User: I'm looking at a nanobody aimed at the N-terminal domain of a TrmB-type transcription regulator from the TACK group of archaea. Residues are numbered sequentially along each chain.
Target sequence: MVGTMNILSVALKLLGMGRGEERLARHIYRKCGCTVSEIEKELKISRRTIYKNLIKLVKVGIVRRIPSEVNGRLAYMYHPLSSKELADLIKSRLDEVLGREEDVDSGTG
Starting binder: EVQLQASGGGLVQAGGSLRLSCAASGSTDGILTMAWYRQSPGKERELVAKSGYGRITYADSVKGRFTISNDAAKNTVDLQMNSLKPEDTAVYYCNAERIDPDDPYGRSYDVWGQGTQVTVSS

The predicted pose of the binder on its target:
Amino acid sequence: MVGTMNILSVALKLLGMGRGEERLARHIYRKCGCTVSEIEKELKISRRTIYKNLIKLVKVGIVRRIPSEVNGRLAYMYHPLSSKELADLIKSRLDEVLGREEDVDSGTG
Amino acid sequence: EVQLQASGGGLVQAGGSLRLSCAASGSTDGILTMAWYRQSPGKERELVAKSGYGRITYADSVKGRFTISNDAAKNTVDLQMNSLKPEDTAVYYCNAERIDPDDPYGRSYDVWGQGTQVTVSS
Repeated sequence: MVGTMNILSVALKLLGMGRGEERLARHIYRKCGCTVSEIEKELKISRRTIYKNLIKLVKVGIVRRIPSEVNGRLAYMYHPLSSKELADLIKSRLDEVLGREEDVDSGTG
Repeated sequence: EVQLQASGGGLVQAGGSLRLSCAASGSTDGILTMAWYRQSPGKERELVAKSGYGRITYADSVKGRFTISNDAAKNTVDLQMNSLKPEDTAVYYCNAERIDPDDPYGRSYDVWGQGTQVTVSS
């Protein structure tokens, strides 16, 4: 049996995430979702540092950016993938890497 | 601020190929997505291809013919257009969705490049 956190570790390495991104991703996955304000309080890191690392995670798809409403205002919640979604992400990225020789100009996504 | 520079347009015969390129410069660390849109005269701007959020999306009319690719290190996104048809004639626009790190609510906004003309002759 492979836990979601073990699968997350594989995804982080495969996608080239650094220590800041990893710390943030693990926190989001343990919390099963959180806002930037919650992360700021809980990890005691600046909002700018949070966004810098968080954007990388969202861009590669490890974390979802979900619009929500708080007191009539748009606010964003950052949410983990399921184990299946993480596995699918890893498979998709491996397929890109393994098929890269057939399309030398393709970027990574 | 982010600036987008599109290139690669031109005139091509039906069945031919073109490659569009878009380079992002400036404060690029906030870019969540990069995309190509197009607009023909008298029509609304439409999505052609988008890369971001760990996935790629294509308009149905270009699937199998167009391929979007990006280079995260260079902050570029390319659109390889094969098997071009006269109906692909349009001004093509590069777009990026960028999060503003100073926004207390984490909102994002669109940045648009100048268009590049693609004309496909029969």
How does the starting design sit?

Model: All three binder loops reach a surface built from target helices and strands. In CDR1, L32 lies against the target's I55, V58 and R65. In CDR2, Y53 covers V58, and the backbones of Y53 and G54 hydrogen-bond with that of K59. In CDR3, E97 forms a salt bridge with R65, I99 nestles against Y51, I55 and R65, P101 rests on Y51, Y105 meets R73, and the backbone of G106 hydrogen-bonds to R65. Structures and outcomes here are all calculated, not measured, so whether any of these designs really binds is unknown.

User: Trial 1 pairs two substitutions, G54Q in CDR2 and I99D in CDR3. G54 has its backbone bond with the target's K59, and I99 sits on Y51, I55 and R65. What happens?

Model: Computed binding goes down sharply, so the start remains the running best. Neither new residue gets a reliable placement. A charged aspartate probably suits the greasy contacts of position 99 poorly, but the pair can't be separated.

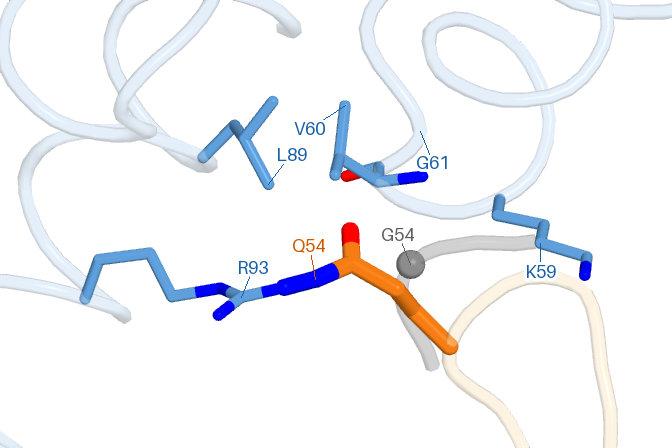
Binder substitution G54Q, old side chain gray and new one orange, with the target's K59, V60, G61, L89 and R93 in blue. These views use one predicted model apiece and draw its polar contacts as dashes; the description keeps to bonds found in a majority of the models.

User: Trial 2 makes Y53E in CDR2, where Y53 covers the target's V58 and shares a backbone bond with K59. Does a negative charge help beside that lysine?

Model: No, the modelled interface deteriorates, and the running best stands. E53 has no dependable modelled position. Glutamate lacks the aromatic ring that lay on V58, which may be the cost.

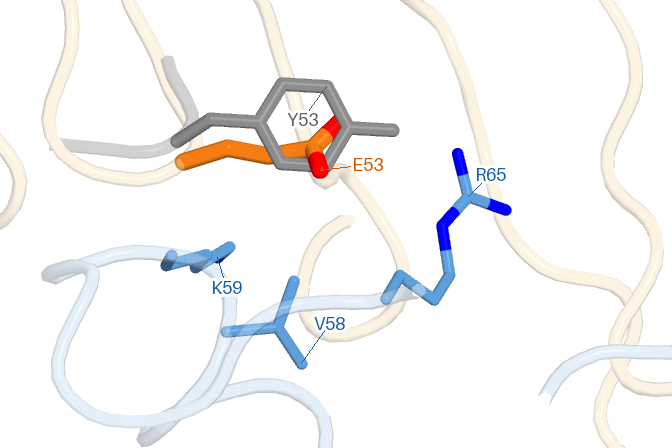
Binder substitution Y53E near the target's V58, K59 and R65.

User: Trial 3 turns to CDR3 with Y105I. Y105 hydrogen-bonds to the target's R73 and lies against it. What does isoleucine do?

Model: It is predicted to bind better, and Y105I joins the running best. I105 leaves R73, rests on L74 and makes a backbone hydrogen bond to Y51. Greasy isoleucine against greasy leucine is a plausible reason.

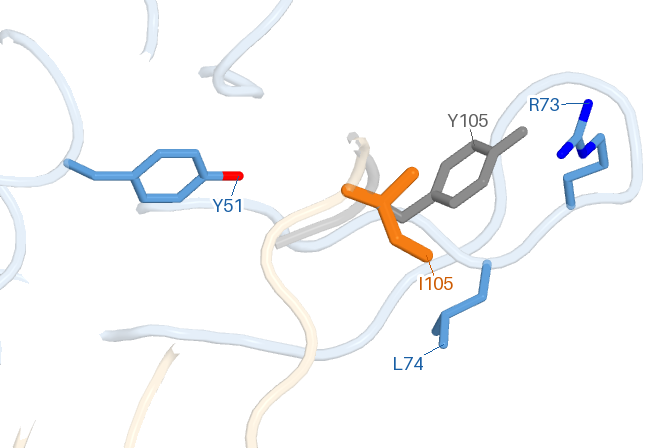
Binder substitution Y105I near the target's Y51, R73 and L74.

User: Trial 4 combines Y53G in CDR2 with I99L in CDR3. At this point Y53 covers the target's V58, and I99 touches Y51, I55 and R65. Is that an improvement?

Model: Yes, there is a predicted gain, and both substitutions are carried forward. G53 gives up the side-chain contact but has a backbone hydrogen bond with K59, while L99 keeps all three of I99's partners. Less welcome, the binder's R55 now lies near the target's R64, like charge beside like. The contacts don't show which substitution brings the gain.

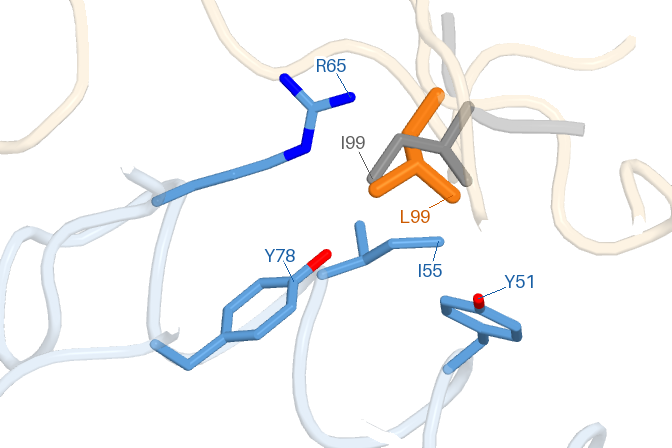
Binder substitution I99L near the target's Y51, I55, R65 and Y78.

User: Trial 5 tries L99F with G106P, both in CDR3. L99 touches the target's Y51, I55 and R65; G106 makes backbone hydrogen bonds to Y51 and R65. How does the pair fare?

Model: The modelled interaction gets much weaker, and the running best is unchanged. Neither residue settles into a trustworthy position. Phenylalanine is bulkier than leucine and proline stiffer than glycine, so either could be at fault.

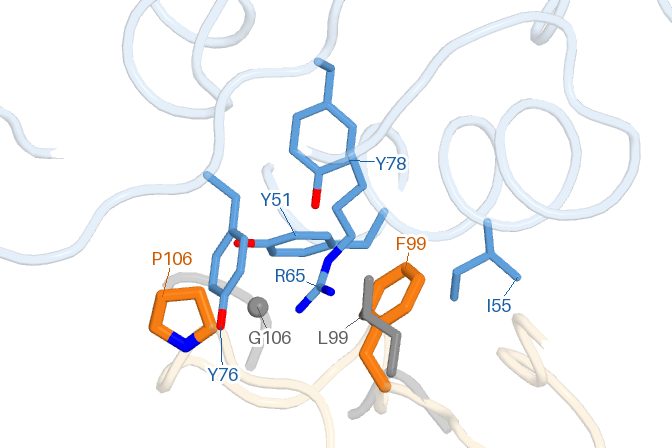
Binder substitutions L99F and G106P, laid onto the earlier design's pose, near the target's Y51, I55, R65, Y76 and Y78.

User: Trial 6 goes the other way in size with L99A alone, at the same spot against Y51, I55 and R65. Is a smaller side chain enough?

Model: It isn't: a large predicted loss follows, and L99 stays. The model finds no reliable placement for A99. With only one substitution, the loss belongs to this position, and alanine is probably too small to fill leucine's place.

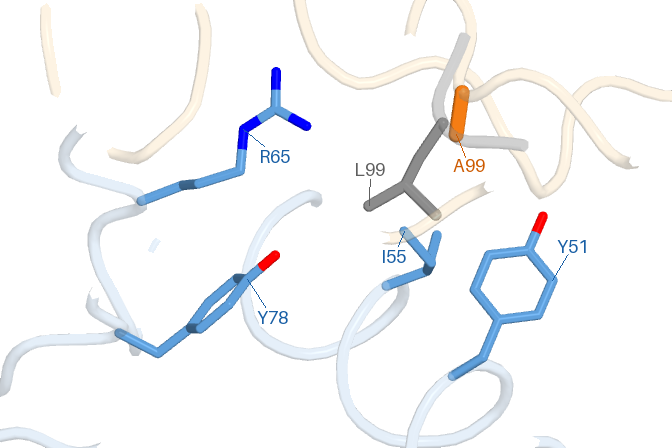
Binder substitution L99A near the target's Y51, I55, R65 and Y78.

User: Trial 7 pairs G54N in CDR2 with R107A in CDR3. G54 only grazes the target's K59, V60, G61 and L89, while R107 lies along Y76. What changes?

Model: Computed binding goes down, and neither substitution is kept. N54 gains a contact with L89, but A107 makes only slight contact with R65 and Y76. Losing the long arginine side chain may outweigh the gain, though the pair leaves that open.

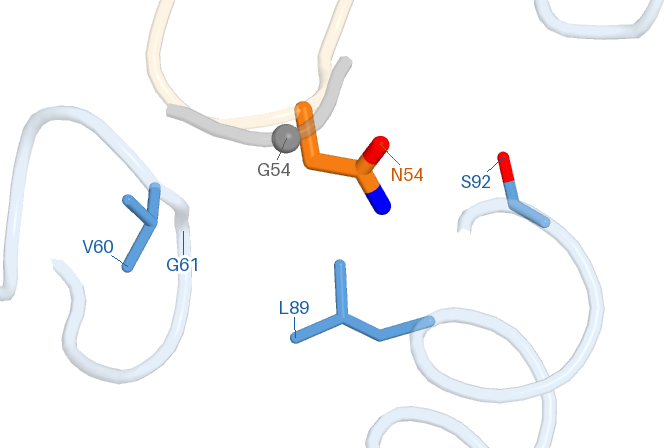
Binder substitution G54N near the target's V60, G61, L89 and S92.

User: Trial 8 tests G54A by itself, at that same lightly touching position. Does one extra methyl group matter?

Model: Hardly: the modelled interface stays about level, so G54 is retained. A54 has the same faint contacts with K59, V60, G61 and L89, which fits so small a change.

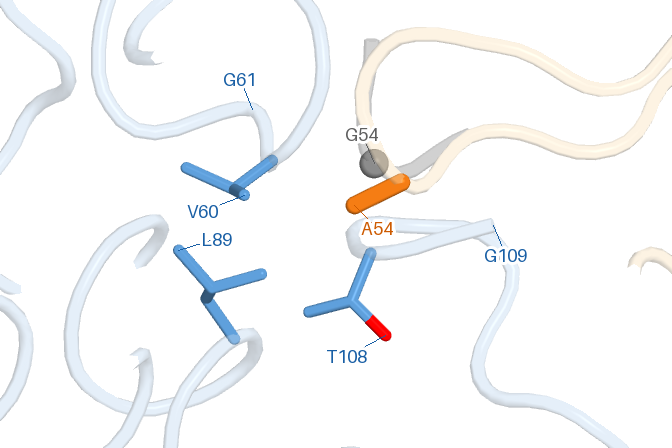
Binder substitution G54A near the target's V60, G61, L89, T108 and G109.

User: Trial 9 brings G30P in CDR1 and R107W in CDR3. G30 just reaches the target's I55, and R107 lies along Y76. Could tryptophan do more there?

Model: Not in this pairing, which is predicted to bind far worse; the running best holds. Neither new residue has a dependable position. Stiff proline and bulky tryptophan are both possible culprits, and nothing here tells them apart.

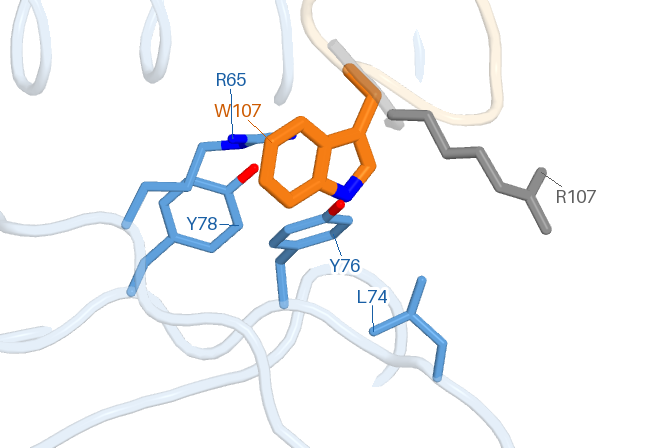
Binder substitution R107W, laid onto the earlier design's pose, near the target's R65, L74, Y76 and Y78.

User: Trial 10 is S108G, late in CDR3. S108 hydrogen-bonds to the target's R65. What if that side chain goes?

Model: The modelled interaction gets weaker, and S108 stays. G108 keeps only a faint touch on R65. Glycine has no hydroxyl group, so the lost hydrogen bond is the likely reason.

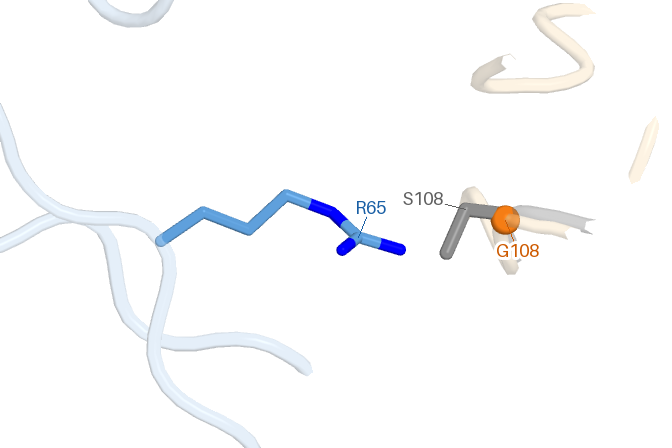
Binder substitution S108G near the target's R65.

User: Trial 11 sets G30D beside L32Y, both in CDR1. G30 grazes the target's I55, and L32 lies on I55, V58 and R65. Does the tyrosine's hydroxyl add anything?

Model: It adds a hydrogen bond to R65, yet computed binding falls steeply and the running best stands. Y32 even keeps all of L32's partners, and D30 still grazes I55. The listed contacts don't explain the drop.

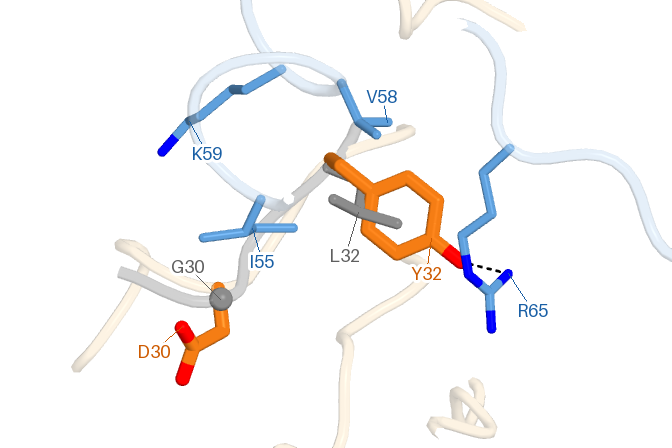
Binder substitutions L32Y and G30D near the target's I55, V58, K59 and R65.

User: Trial 12 replaces two CDR3 prolines, P101V and P104F. P101 rests on the target's Y51, and P104 has slight contact with R47 and Y51. Which way does it go?

Model: Upward: the modelled interface improves, and both substitutions enter the running best. V101 still rests on Y51. F104 now lies against R47 and makes backbone hydrogen bonds to R47 and Y51. The larger aromatic side chain plausibly helps, but V101 may share the credit.

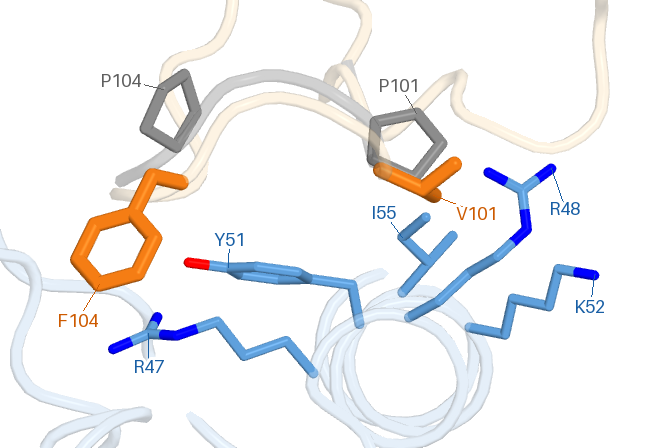
Binder substitutions P104F and P101V near the target's R47, R48, Y51, K52 and I55.

User: Trial 13 returns to L32Y, now with V101Q. L32 touches the target's I55, V58 and R65, and V101 touches Y51. Does the new company change the picture?

Model: No, a large predicted loss results, and the running best is untouched. Neither residue is placed reliably. Both substitutions bring polarity to greasy contacts, a possible reason, though their shares can't be divided.

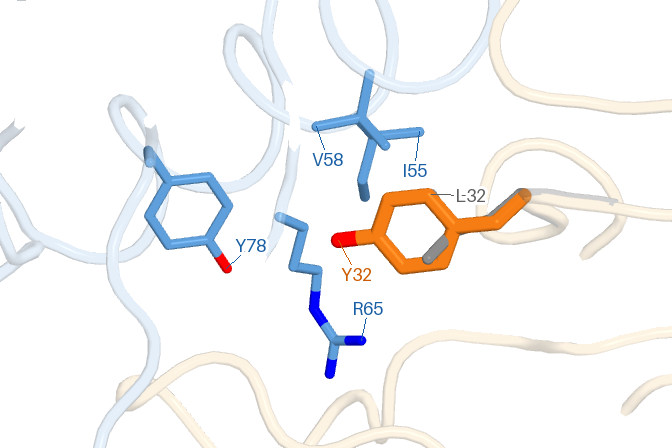
Binder substitution L32Y, laid onto the earlier design's pose, near the target's I55, V58, R65 and Y78.

User: Trial 14 is D103E in CDR3, which keeps the charge and lengthens the side chain. D103 barely meets the target's Y51. Is this neutral?

Model: Not quite; it is predicted to bind worse, so D103 remains. E103 has the same marginal contact with Y51, and the contacts offer no explanation.

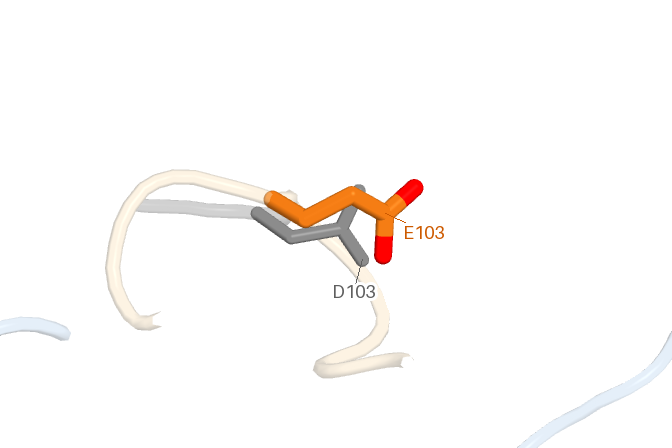
Binder substitution D103E, with no target residue close enough to be drawn.

User: Trial 15 puts a tyrosine at position 99, L99Y, where leucine touches Y51, I55 and R65. Can a polar aromatic ring fit?

Model: The modelled interface deteriorates badly, and L99 is kept. Y99 still touches all three target residues, but the binder's L32 loses its contact with R65. The bulkier ring may disturb its neighbour.

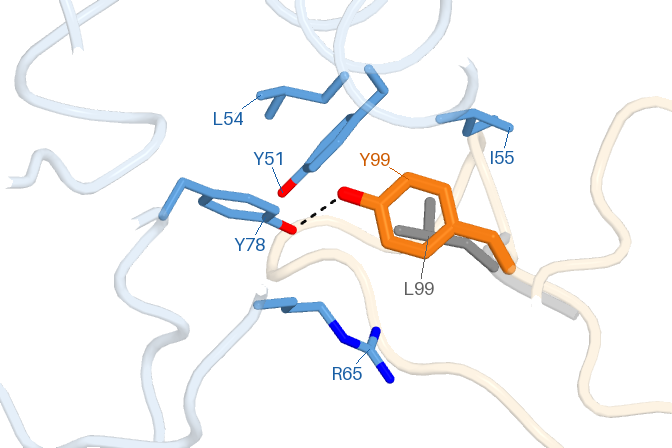
Binder substitution L99Y near the target's Y51, L54, I55, R65 and Y78.

User: Trial 16 joins D29E in CDR1 to L99V in CDR3. D29 grazes the target's I55; L99 still holds Y51, I55 and R65. Is valine close enough to leucine?

Model: The pair gives a predicted loss, and the running best stays put. V99 touches only I55, while E29 reaches lightly to K52 as well as I55, and I105 picks up Y76. Valine's shorter side chain may explain the lost contacts, but D29E could also contribute.

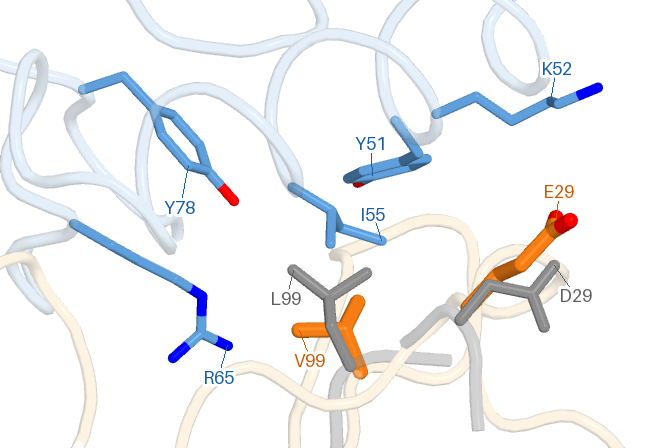
Binder substitutions L99V and D29E near the target's Y51, K52, I55, R65 and Y78.

User: So where does the running best end up?

Model: It carries Y53G, I99L, P101V, P104F and Y105I, and is predicted to bind far better than the start.
Final binder: EVQLQASGGGLVQAGGSLRLSCAASGSTDGILTMAWYRQSPGKERELVAKSGGGRITYADSVKGRFTISNDAAKNTVDLQMNSLKPEDTAVYYCNAERLDVDDFIGRSYDVWGQGTQVTVSS
Its modelled interface is confident. Besides the contacts already described, E97 keeps its salt bridge with the target's R65, and D102 forms one with R48.

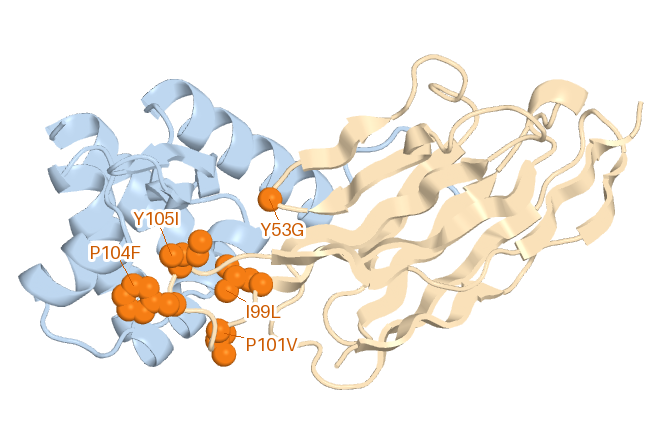
The whole final complex, target pale blue and binder pale orange, with the side chains that differ from the start as orange spheres.

User: What does this target want from a binder, then?

Model: The predictions favor a greasy CDR3 centre framed by polar contacts to a basic surface. Position 99 is the most demanding: leucine serves well against Y51, I55 and R65, while alanine and tyrosine each fail clearly alone. Aspartate, phenylalanine and valine also lose there, but always with a partner substitution. Position 32 appears to want leucine, since tyrosine loses in two different pairings.

Around that centre, isoleucine at 105 suits L74, and phenylalanine at 104 with valine at 101 suits the R47 and Y51 side. S108 is worth keeping for its hydrogen bond to R65. The acids E97 and D102 match the target's arginines, though neither was varied. D103 is better left alone, for reasons the contacts don't show.

In CDR2, glycine at 53 is compatible with the backbone bond to K59, whereas glutamate there loses. Position 54 tolerates alanine; larger residues were tried only in losing pairs. Avoid adding positive charge near this basic surface: R55 beside R64 already looks like a possible weakness, though no trial tests it.